Substitutions in a nanobody designed against an MGMT family protein

The target was an MGMT family protein from Bacillota.

Target sequence: MEPKNPSEPSFAQRVEEALLQVPPGRVVTYGGLALLAGRPRAARAVGMLMARNPYGELLPCHRVVSASGELSSRSFRQEQARRLRAEGVEVVDFHVDLSRYGWDGRSRS

Starting nanobody, numbered sequentially along the chain: QVQLQESGGGLVQAGGSLRLSCAASGTTYIVYNMGWYRQAPGKEREFVATIDRNGNTMYADSVKGRFTISRDNAKNTVYLQMNSLKPEDTAVYYCAVLIRPGELKVYWGQGTQVTVSS

Predicted structure:
């Protein structure tokens, strides 16, 4: 649900901003982005935003995975795996270990 | 208002090098991620490289190890150093930048031709 005050960032804008901060070699879940964007139960809405991404590779959607660490899009998951591996992320059977690679919004350095 | 000007393209022998530049002008807003794309005749535009504000990079597999993206934040300029060029690299190269004047938006350059002869 979008904020009613035009001067406040929309949910989509908050998701985009959070995703732009995820460093290479780290991943975030759809639910984690929803939480960071202020709507913790909106994981499906984040998924729709990622599927409709008009920014291409300039928005690092390849760093977004499911709650279990699975790469979520069957049509994208092979390319997603290649990009994550290029960043030093281990991907096995289209799965990423969130205890090793999960990003919670705190560390940037 | 925002204008992107690519430069540095041209004709080069296989194995040679070129350096592309793209300057973003007409804005005082922060330029977020920047990148390069390319399009060969009869093919879809394809991703080449991106760089974020902190200098973190991502590359297409086909160029990794041969191309280096960099940026100068003070000049709002992104560069692509292209080494070990192959005929398959022949394309029009476009820069793209993310800027948030109100909402996030991609701005595209007009493109610069790179031709690699054998």

All structures and binding effects here were predicted rather than measured, and could be mistaken.

Trial 1 made Arg100→Leu in the binder's CDR3, a substitution predicted to be affinity-neutral. The arginine had formed salt bridges with target Glu16 and Glu17, whereas leucine lay against Gln13 and Glu17 of the same helix. The salt bridges thus seemed replaceable by packing. The starting design remained the parent sequence, the best so far and the base for the next trial.

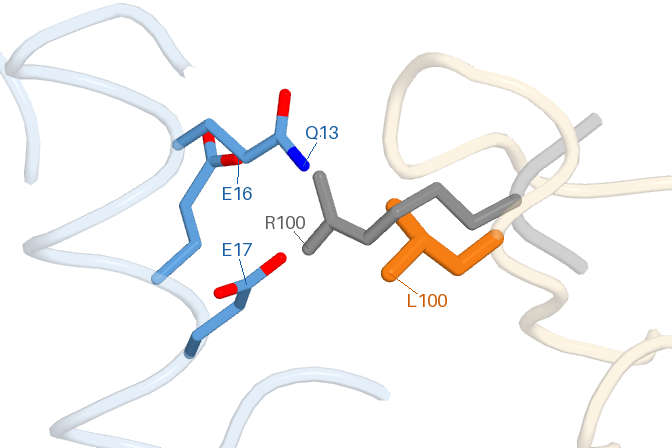
Arg100→Leu beside target Gln13, Glu16 and Glu17, with the old side chain in gray, the new one in orange and target residues in blue. Throughout, dashed lines are the polar contacts of just the one model drawn; the description keeps to bonds found in a majority of the models.

Trial 2 paired Tyr32→Phe with Asn33→Ile in CDR1 and gave a large predicted regression from the parent sequence. Phenylalanine kept the ring contact with target Leu20. Isoleucine touched target Leu20 and Leu58 but could not make the asparagine's hydrogen bond to the Leu58 backbone. Binder Thr50 also came away from target Glu57 and Leu58, while binder Leu98 reached Leu20. The missing hydrogen bond was a plausible cause, though the pair did not isolate it.

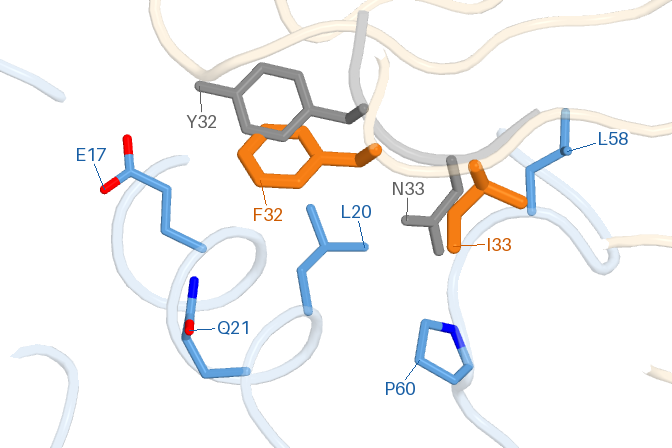
Tyr32→Phe and Asn33→Ile with target Leu20, Leu58 and nearby residues.

Trial 3 evaluated Tyr32→Asp, and this binder was expected to bind about as strongly as the parent sequence. The short aspartate only grazed target Leu20, where the ring had rested, and binder Thr50 lost contact with target Leu58. An aromatic residue at position 32 appeared dispensable in this background, but the substitution was not kept.

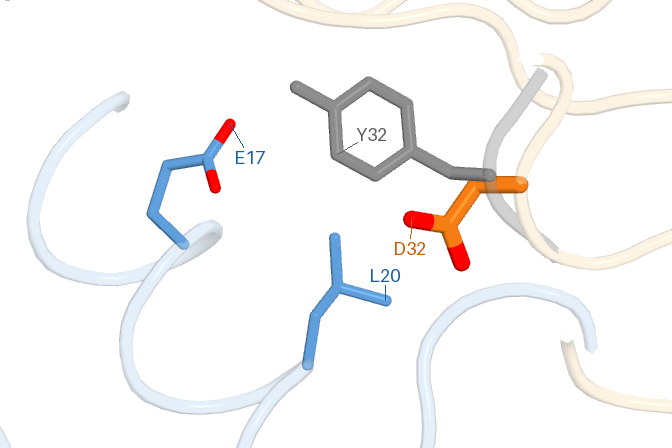
Tyr32→Asp with target Glu17 and Leu20.

In trial 4, Met58→Tyr in the binder's CDR2 was modelled as an affinity-reducing change. Methionine had fitted against target Glu57, His62 and Arg83. Tyrosine retained only Arg83 of these and added a hydrogen bond to target Arg82. A flexible chain probably followed this surface better than a rigid ring could.

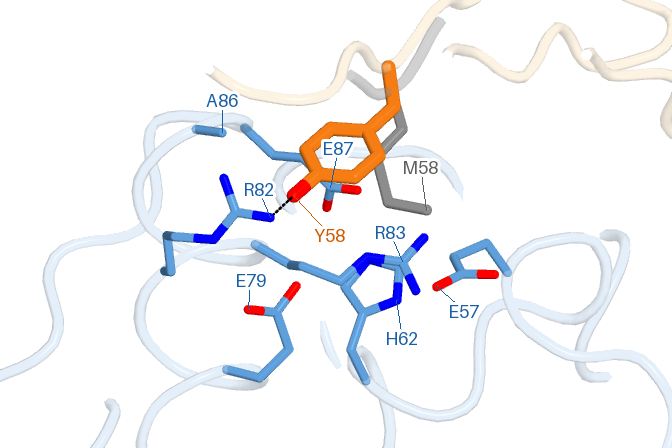
Met58→Tyr among target residues including Glu57, His62, Arg82 and Arg83.

Trial 5, Val31→Ile in CDR1, brought essentially no predicted change from the parent sequence. Neither side chain made a lasting contact with the target, which may be why the extra carbon mattered little. Binder Leu98 picked up a contact with target Leu20 without evident benefit.

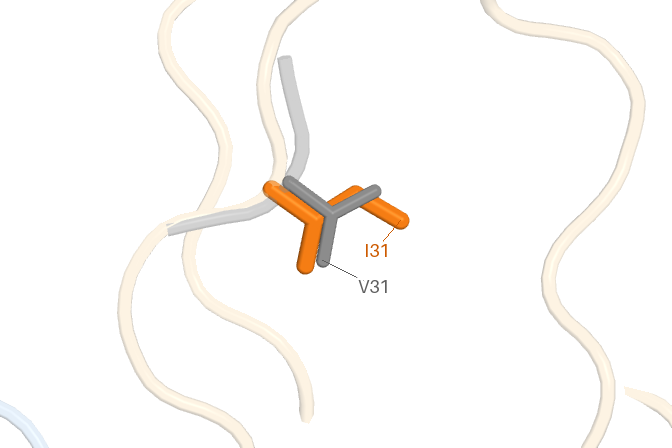
Val31→Ile, with no target residue near enough to be drawn.

Trial 6 evaluated Tyr29→Phe in CDR1 with Glu103→Arg in CDR3, and computed binding was about as strong as that of the parent sequence. Position 29 had no stable target contact in either form. Binder Glu103 had only brushed target Gln13, while arginine formed a salt bridge with target Glu2, and binder Leu98 again met target Leu20. A bridge so near the chain's end, which is often mobile, may have been worth little.

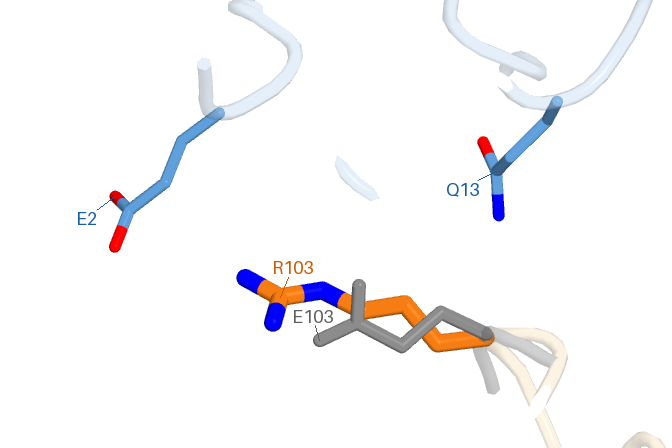
Glu103→Arg with target Glu2 and Gln13.

In trial 7, Ala96→Gly at the base of CDR3 was predicted to be affinity-neutral. Both residues were only marginally in reach of target Leu58. Binder Val106 lost its contact with that leucine, apparently at little cost.

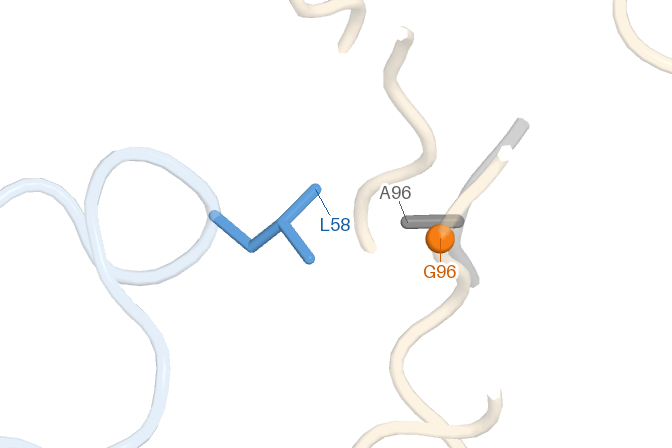
Ala96→Gly with target Leu58.

Trial 8, Leu104→Val in CDR3, was a predicted regression from the parent sequence. Leucine had leaned on target Glu16 and Tyr55, and its backbone had hydrogen-bonded to Tyr55. Valine still touched Tyr55 but lost both the Glu16 contact and the hydrogen bond. Its branching close to the backbone may have shifted the loop out of bonding position.

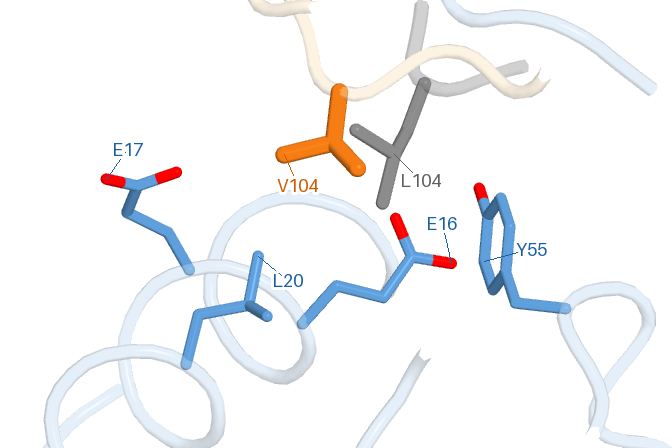
Leu104→Val with target Glu16, Glu17, Leu20 and Tyr55.

Trial 9 evaluated Arg100→Gln, which was expected to bind about as well as the parent sequence. The salt bridges to target Glu16 and Glu17 gave way to contacts with target Gln13 and Glu17, including a hydrogen bond to the latter. As in trial 1, a positive charge here looked optional.

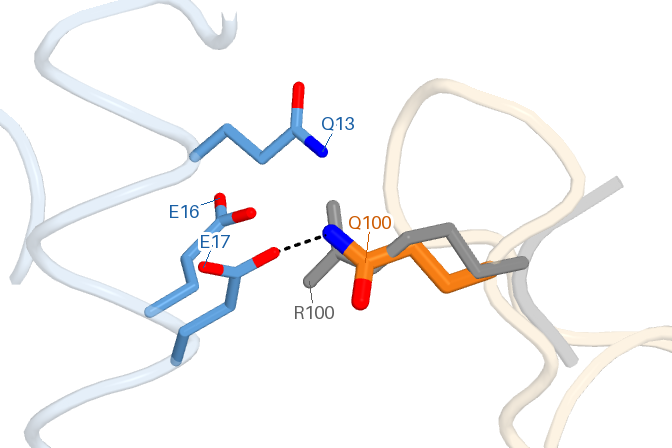
Arg100→Gln with target Gln13, Glu16 and Glu17.

In trial 10, Asn33→Leu was predicted to reduce affinity sharply. The variant could not be placed reliably on the target, so its contacts were unknown. Leucine resembles asparagine in size but lacks the amide that had bonded to the backbone of target Leu58, suggesting that this polar group mattered.

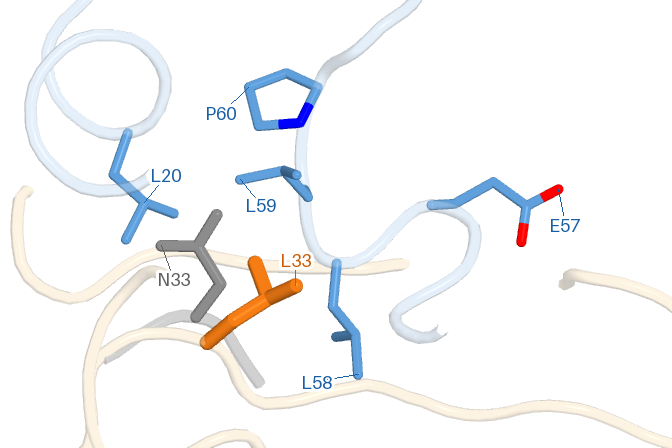
Asn33→Leu laid onto the parent sequence's pose, with target Leu20 and Glu57 to Pro60.

Trial 11, Asn33→Asp, was a large computed regression from the parent sequence. Aspartate still touched target Leu58, but the hydrogen bond to its backbone disappeared, as did its contact with binder Thr50. Aspartate has nearly the shape of asparagine but is charged and has no side-chain donor, so the site probably needed a neutral donor facing a backbone carbonyl.

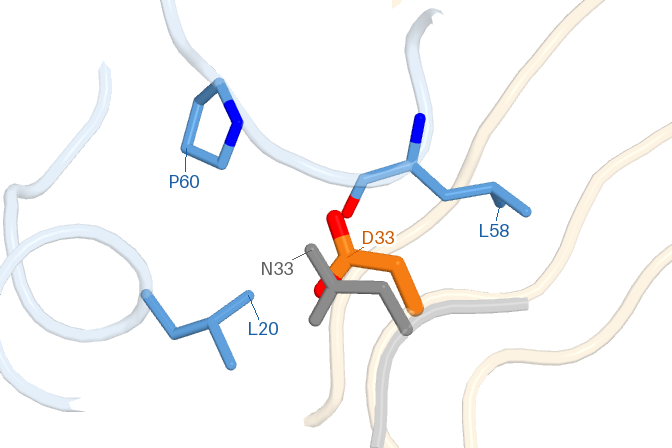
Asn33→Asp with target Leu20, Leu58 and Pro60.

Trial 12 evaluated Asn56→Asp in CDR2 with Arg100→Lys, and this binder was predicted to bind more strongly than the parent sequence. Aspartate sat against target Pro24 as asparagine had. Lysine lay along target Glu17 and kept that salt bridge, but not the one to Glu16. These contacts did not explain the gain, and neither substitution could be credited alone. Both were carried into the new parent sequence.

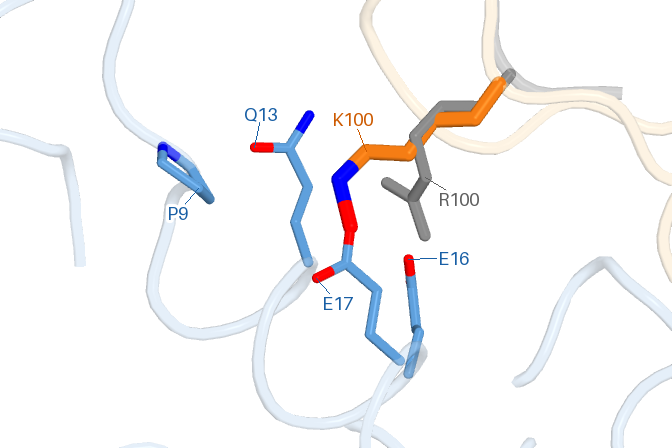
Arg100→Lys with target Pro9, Gln13, Glu16 and Glu17.

In trial 13, Tyr32→Asp with Lys100→Gly was modelled as affinity-reducing. Aspartate maintained contact with target Leu20, but glycine gave up the packing and salt bridge with target Glu17, and the backbone of binder Gly102 lost a hydrogen bond to target Gln13. Because Tyr32→Asp had been tolerated earlier, the glycine was the likelier cause, although the parent sequence had since changed.

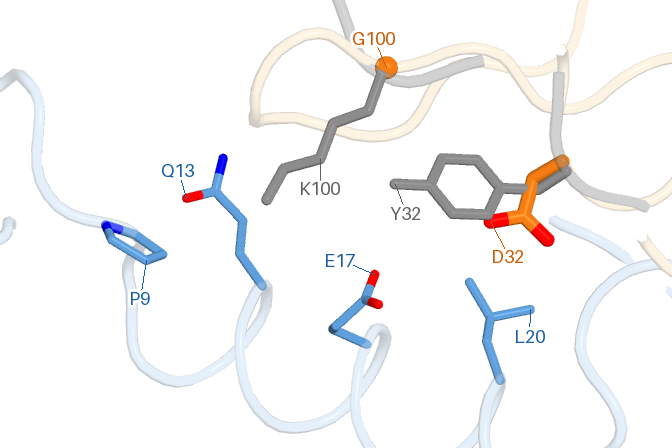
Tyr32→Asp and Lys100→Gly with target Pro9, Gln13, Glu17 and Leu20.

Trial 14, Leu98→Ser with Lys100→Asn in CDR3, fell far below the parent sequence in the predictions. No dependable model of the complex emerged. Leucine had covered target Tyr55 and Leu58, and lysine had paired with target Glu17. A small polar serine would suit that hydrophobic patch poorly, but its effect was not separated from the asparagine's.

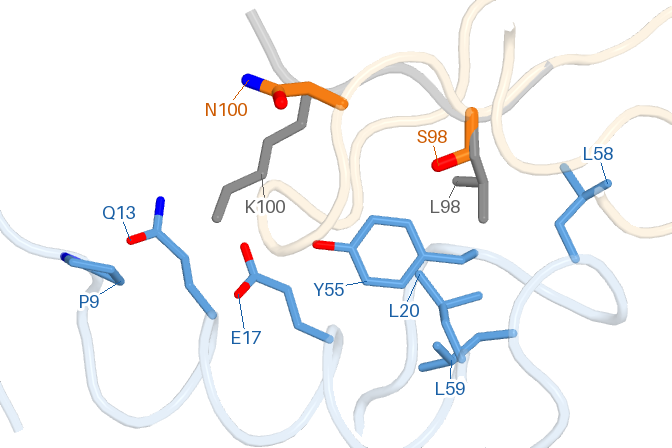
Leu98→Ser and Lys100→Asn laid onto the parent sequence's pose, near target Glu17, Tyr55 and Leu58.

Trial 15 evaluated Asn33→Ser with Gly35→Lys in CDR1, and predicted binding was far weaker than that of the parent sequence. The binder's placement was too uncertain to read contacts from. Serine may have been too short to reach the backbone of target Leu58, and lysine may have crowded a spot where glycine had just skimmed that residue.

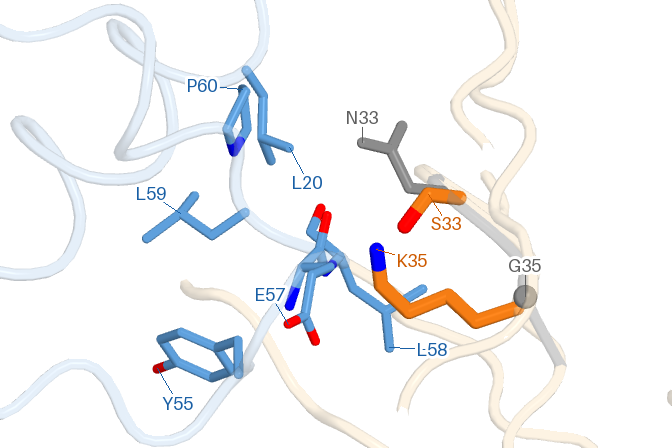
Asn33→Ser and Gly35→Lys laid onto the parent sequence's pose, near target Tyr55, Glu57 and Leu58.

In trial 16, binder Met58→Asn was computed to be strongly affinity-reducing. Asparagine touched target Arg83 but not Glu57 or His62, and binder Lys64 came close to the like-charged target Arg82. Tyrosine had lost the same contacts, supporting the inference that methionine's long, flexible, nonpolar chain suited this site.

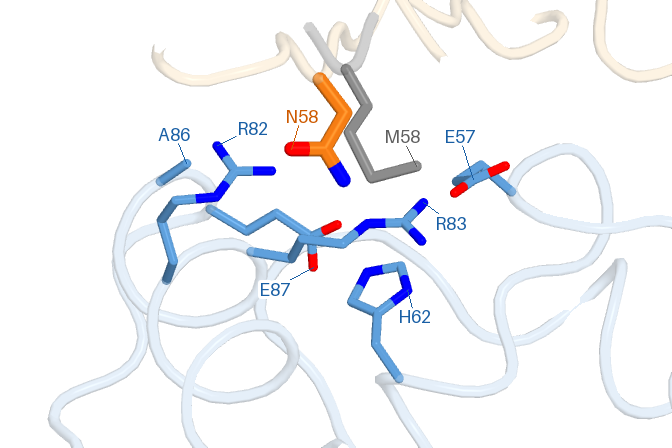
Met58→Asn among target residues including Glu57, His62, Arg82 and Arg83.

Trial 17, Asp56→Val with Leu104→Ile, was a large predicted regression from the parent sequence. Valine stayed against target Pro24. Isoleucine preserved the leucine's contacts with target Glu16, Leu20 and Tyr55, including the backbone hydrogen bond, and added packing with target Glu17 and a backbone bond to Gln13. Elsewhere, binder Tyr32, Gly102 and Val106 lost their respective contacts with target Leu20, Gln13 and Leu58, and binder Lys64 approached target Arg82. These wider shifts may have outweighed the local gains, and either substitution could have been responsible.

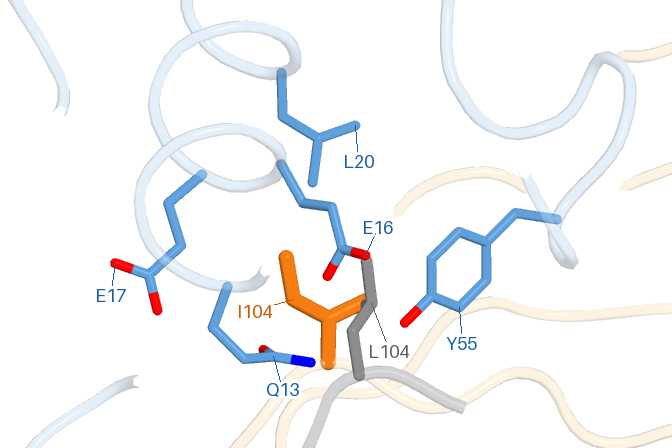
Leu104→Ile with target Gln13, Glu16, Glu17, Leu20 and Tyr55.

In trial 18, Lys100→Ile with Lys105→Tyr was predicted to lower affinity greatly. Isoleucine rested on target Gln13 and Glu17 without a salt bridge, while position 105 hardly reached target Tyr55 before or after. Leucine at position 100 had made similar contacts harmlessly in trial 1, so the contacts left the size of this loss unexplained.

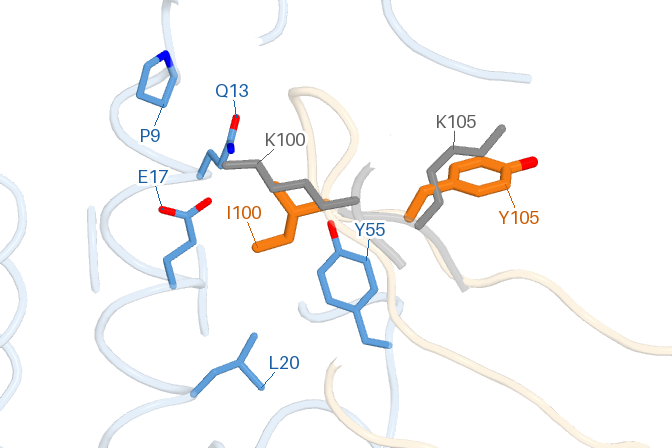
Lys100→Ile and Lys105→Tyr with target residues including Gln13, Glu17 and Tyr55.

Trial 19 evaluated Leu104→Gly, and this binder was expected to bind more strongly than the parent sequence. The leucine's packing against target Glu16, Leu20 and Tyr55 vanished, but the backbone hydrogen bond to Tyr55 survived, as it had not with valine. Binder Leu98 gained contact with target Leu20, and binder Pro101 settled against Glu17 and Leu20. Binder Lys100 released target Glu17, and binder Gly102 lost its bond to target Gln13. Glycine's flexibility probably let CDR3 reseat itself on the helix while still holding Tyr55. The substitution was kept.

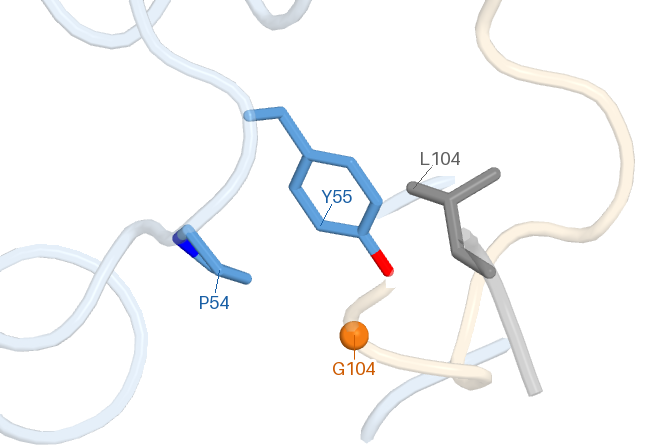
Leu104→Gly with target Pro54 and Tyr55, the previous binder laid onto the new pose.

The best design overall came from trial 19 and carried Asn56→Asp, Arg100→Lys and Leu104→Gly. It was predicted to bind better than the starting nanobody, and its interface was modelled with confidence.

Final sequence: QVQLQESGGGLVQAGGSLRLSCAASGTTYIVYNMGWYRQAPGKEREFVATIDRNGDTMYADSVKGRFTISRDNAKNTVYLQMNSLKPEDTAVYYCAVLIKPGEGKVYWGQGTQVTVSS

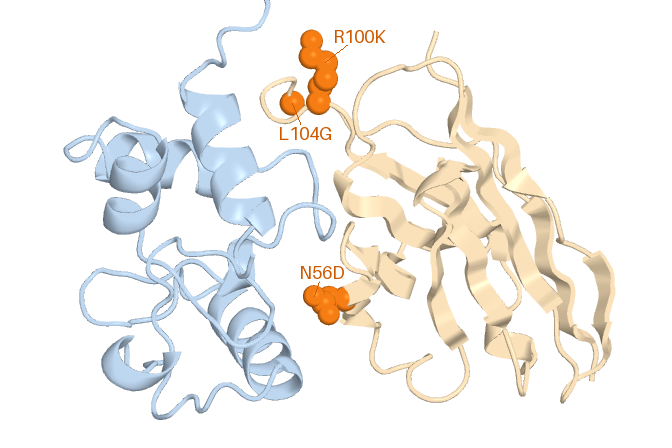
The final complex, with the target in pale blue, the binder in pale orange and the side chains that differ from the start as orange spheres.

Taken together, the predictions favored a binder that gripped the target loop around Tyr55, Glu57 and Leu58. The clearest preferences were asparagine at binder position 33, hydrogen-bonded to the backbone of target Leu58, and flexible, nonpolar methionine at binder position 58, against target Glu57 and Arg83. Hydrophobic binder residues Leu98 and Val106 covered target Tyr55 and Leu58, though neither was varied alone. Binder Tyr37, Phe47 and Thr50 around target Glu57, and the salt bridge from binder Asp61 to target Arg82, were present at both start and finish but went untested.

In CDR3, the predictions favored glycine at 104, with the backbones of binder Gly102 and Gly104 bonded to target Tyr55 and binder Pro101 against the helix. Binder Asp56 and Lys100 were favored as a pair, while positions 29, 31, 32, 96, 100 and 103 each tolerated some change. The predictions argued against a nonpolar or acidic residue at 33, tyrosine or asparagine at 58, and valine at 104, and a new salt bridge or hydrogen bond was no guarantee of improvement.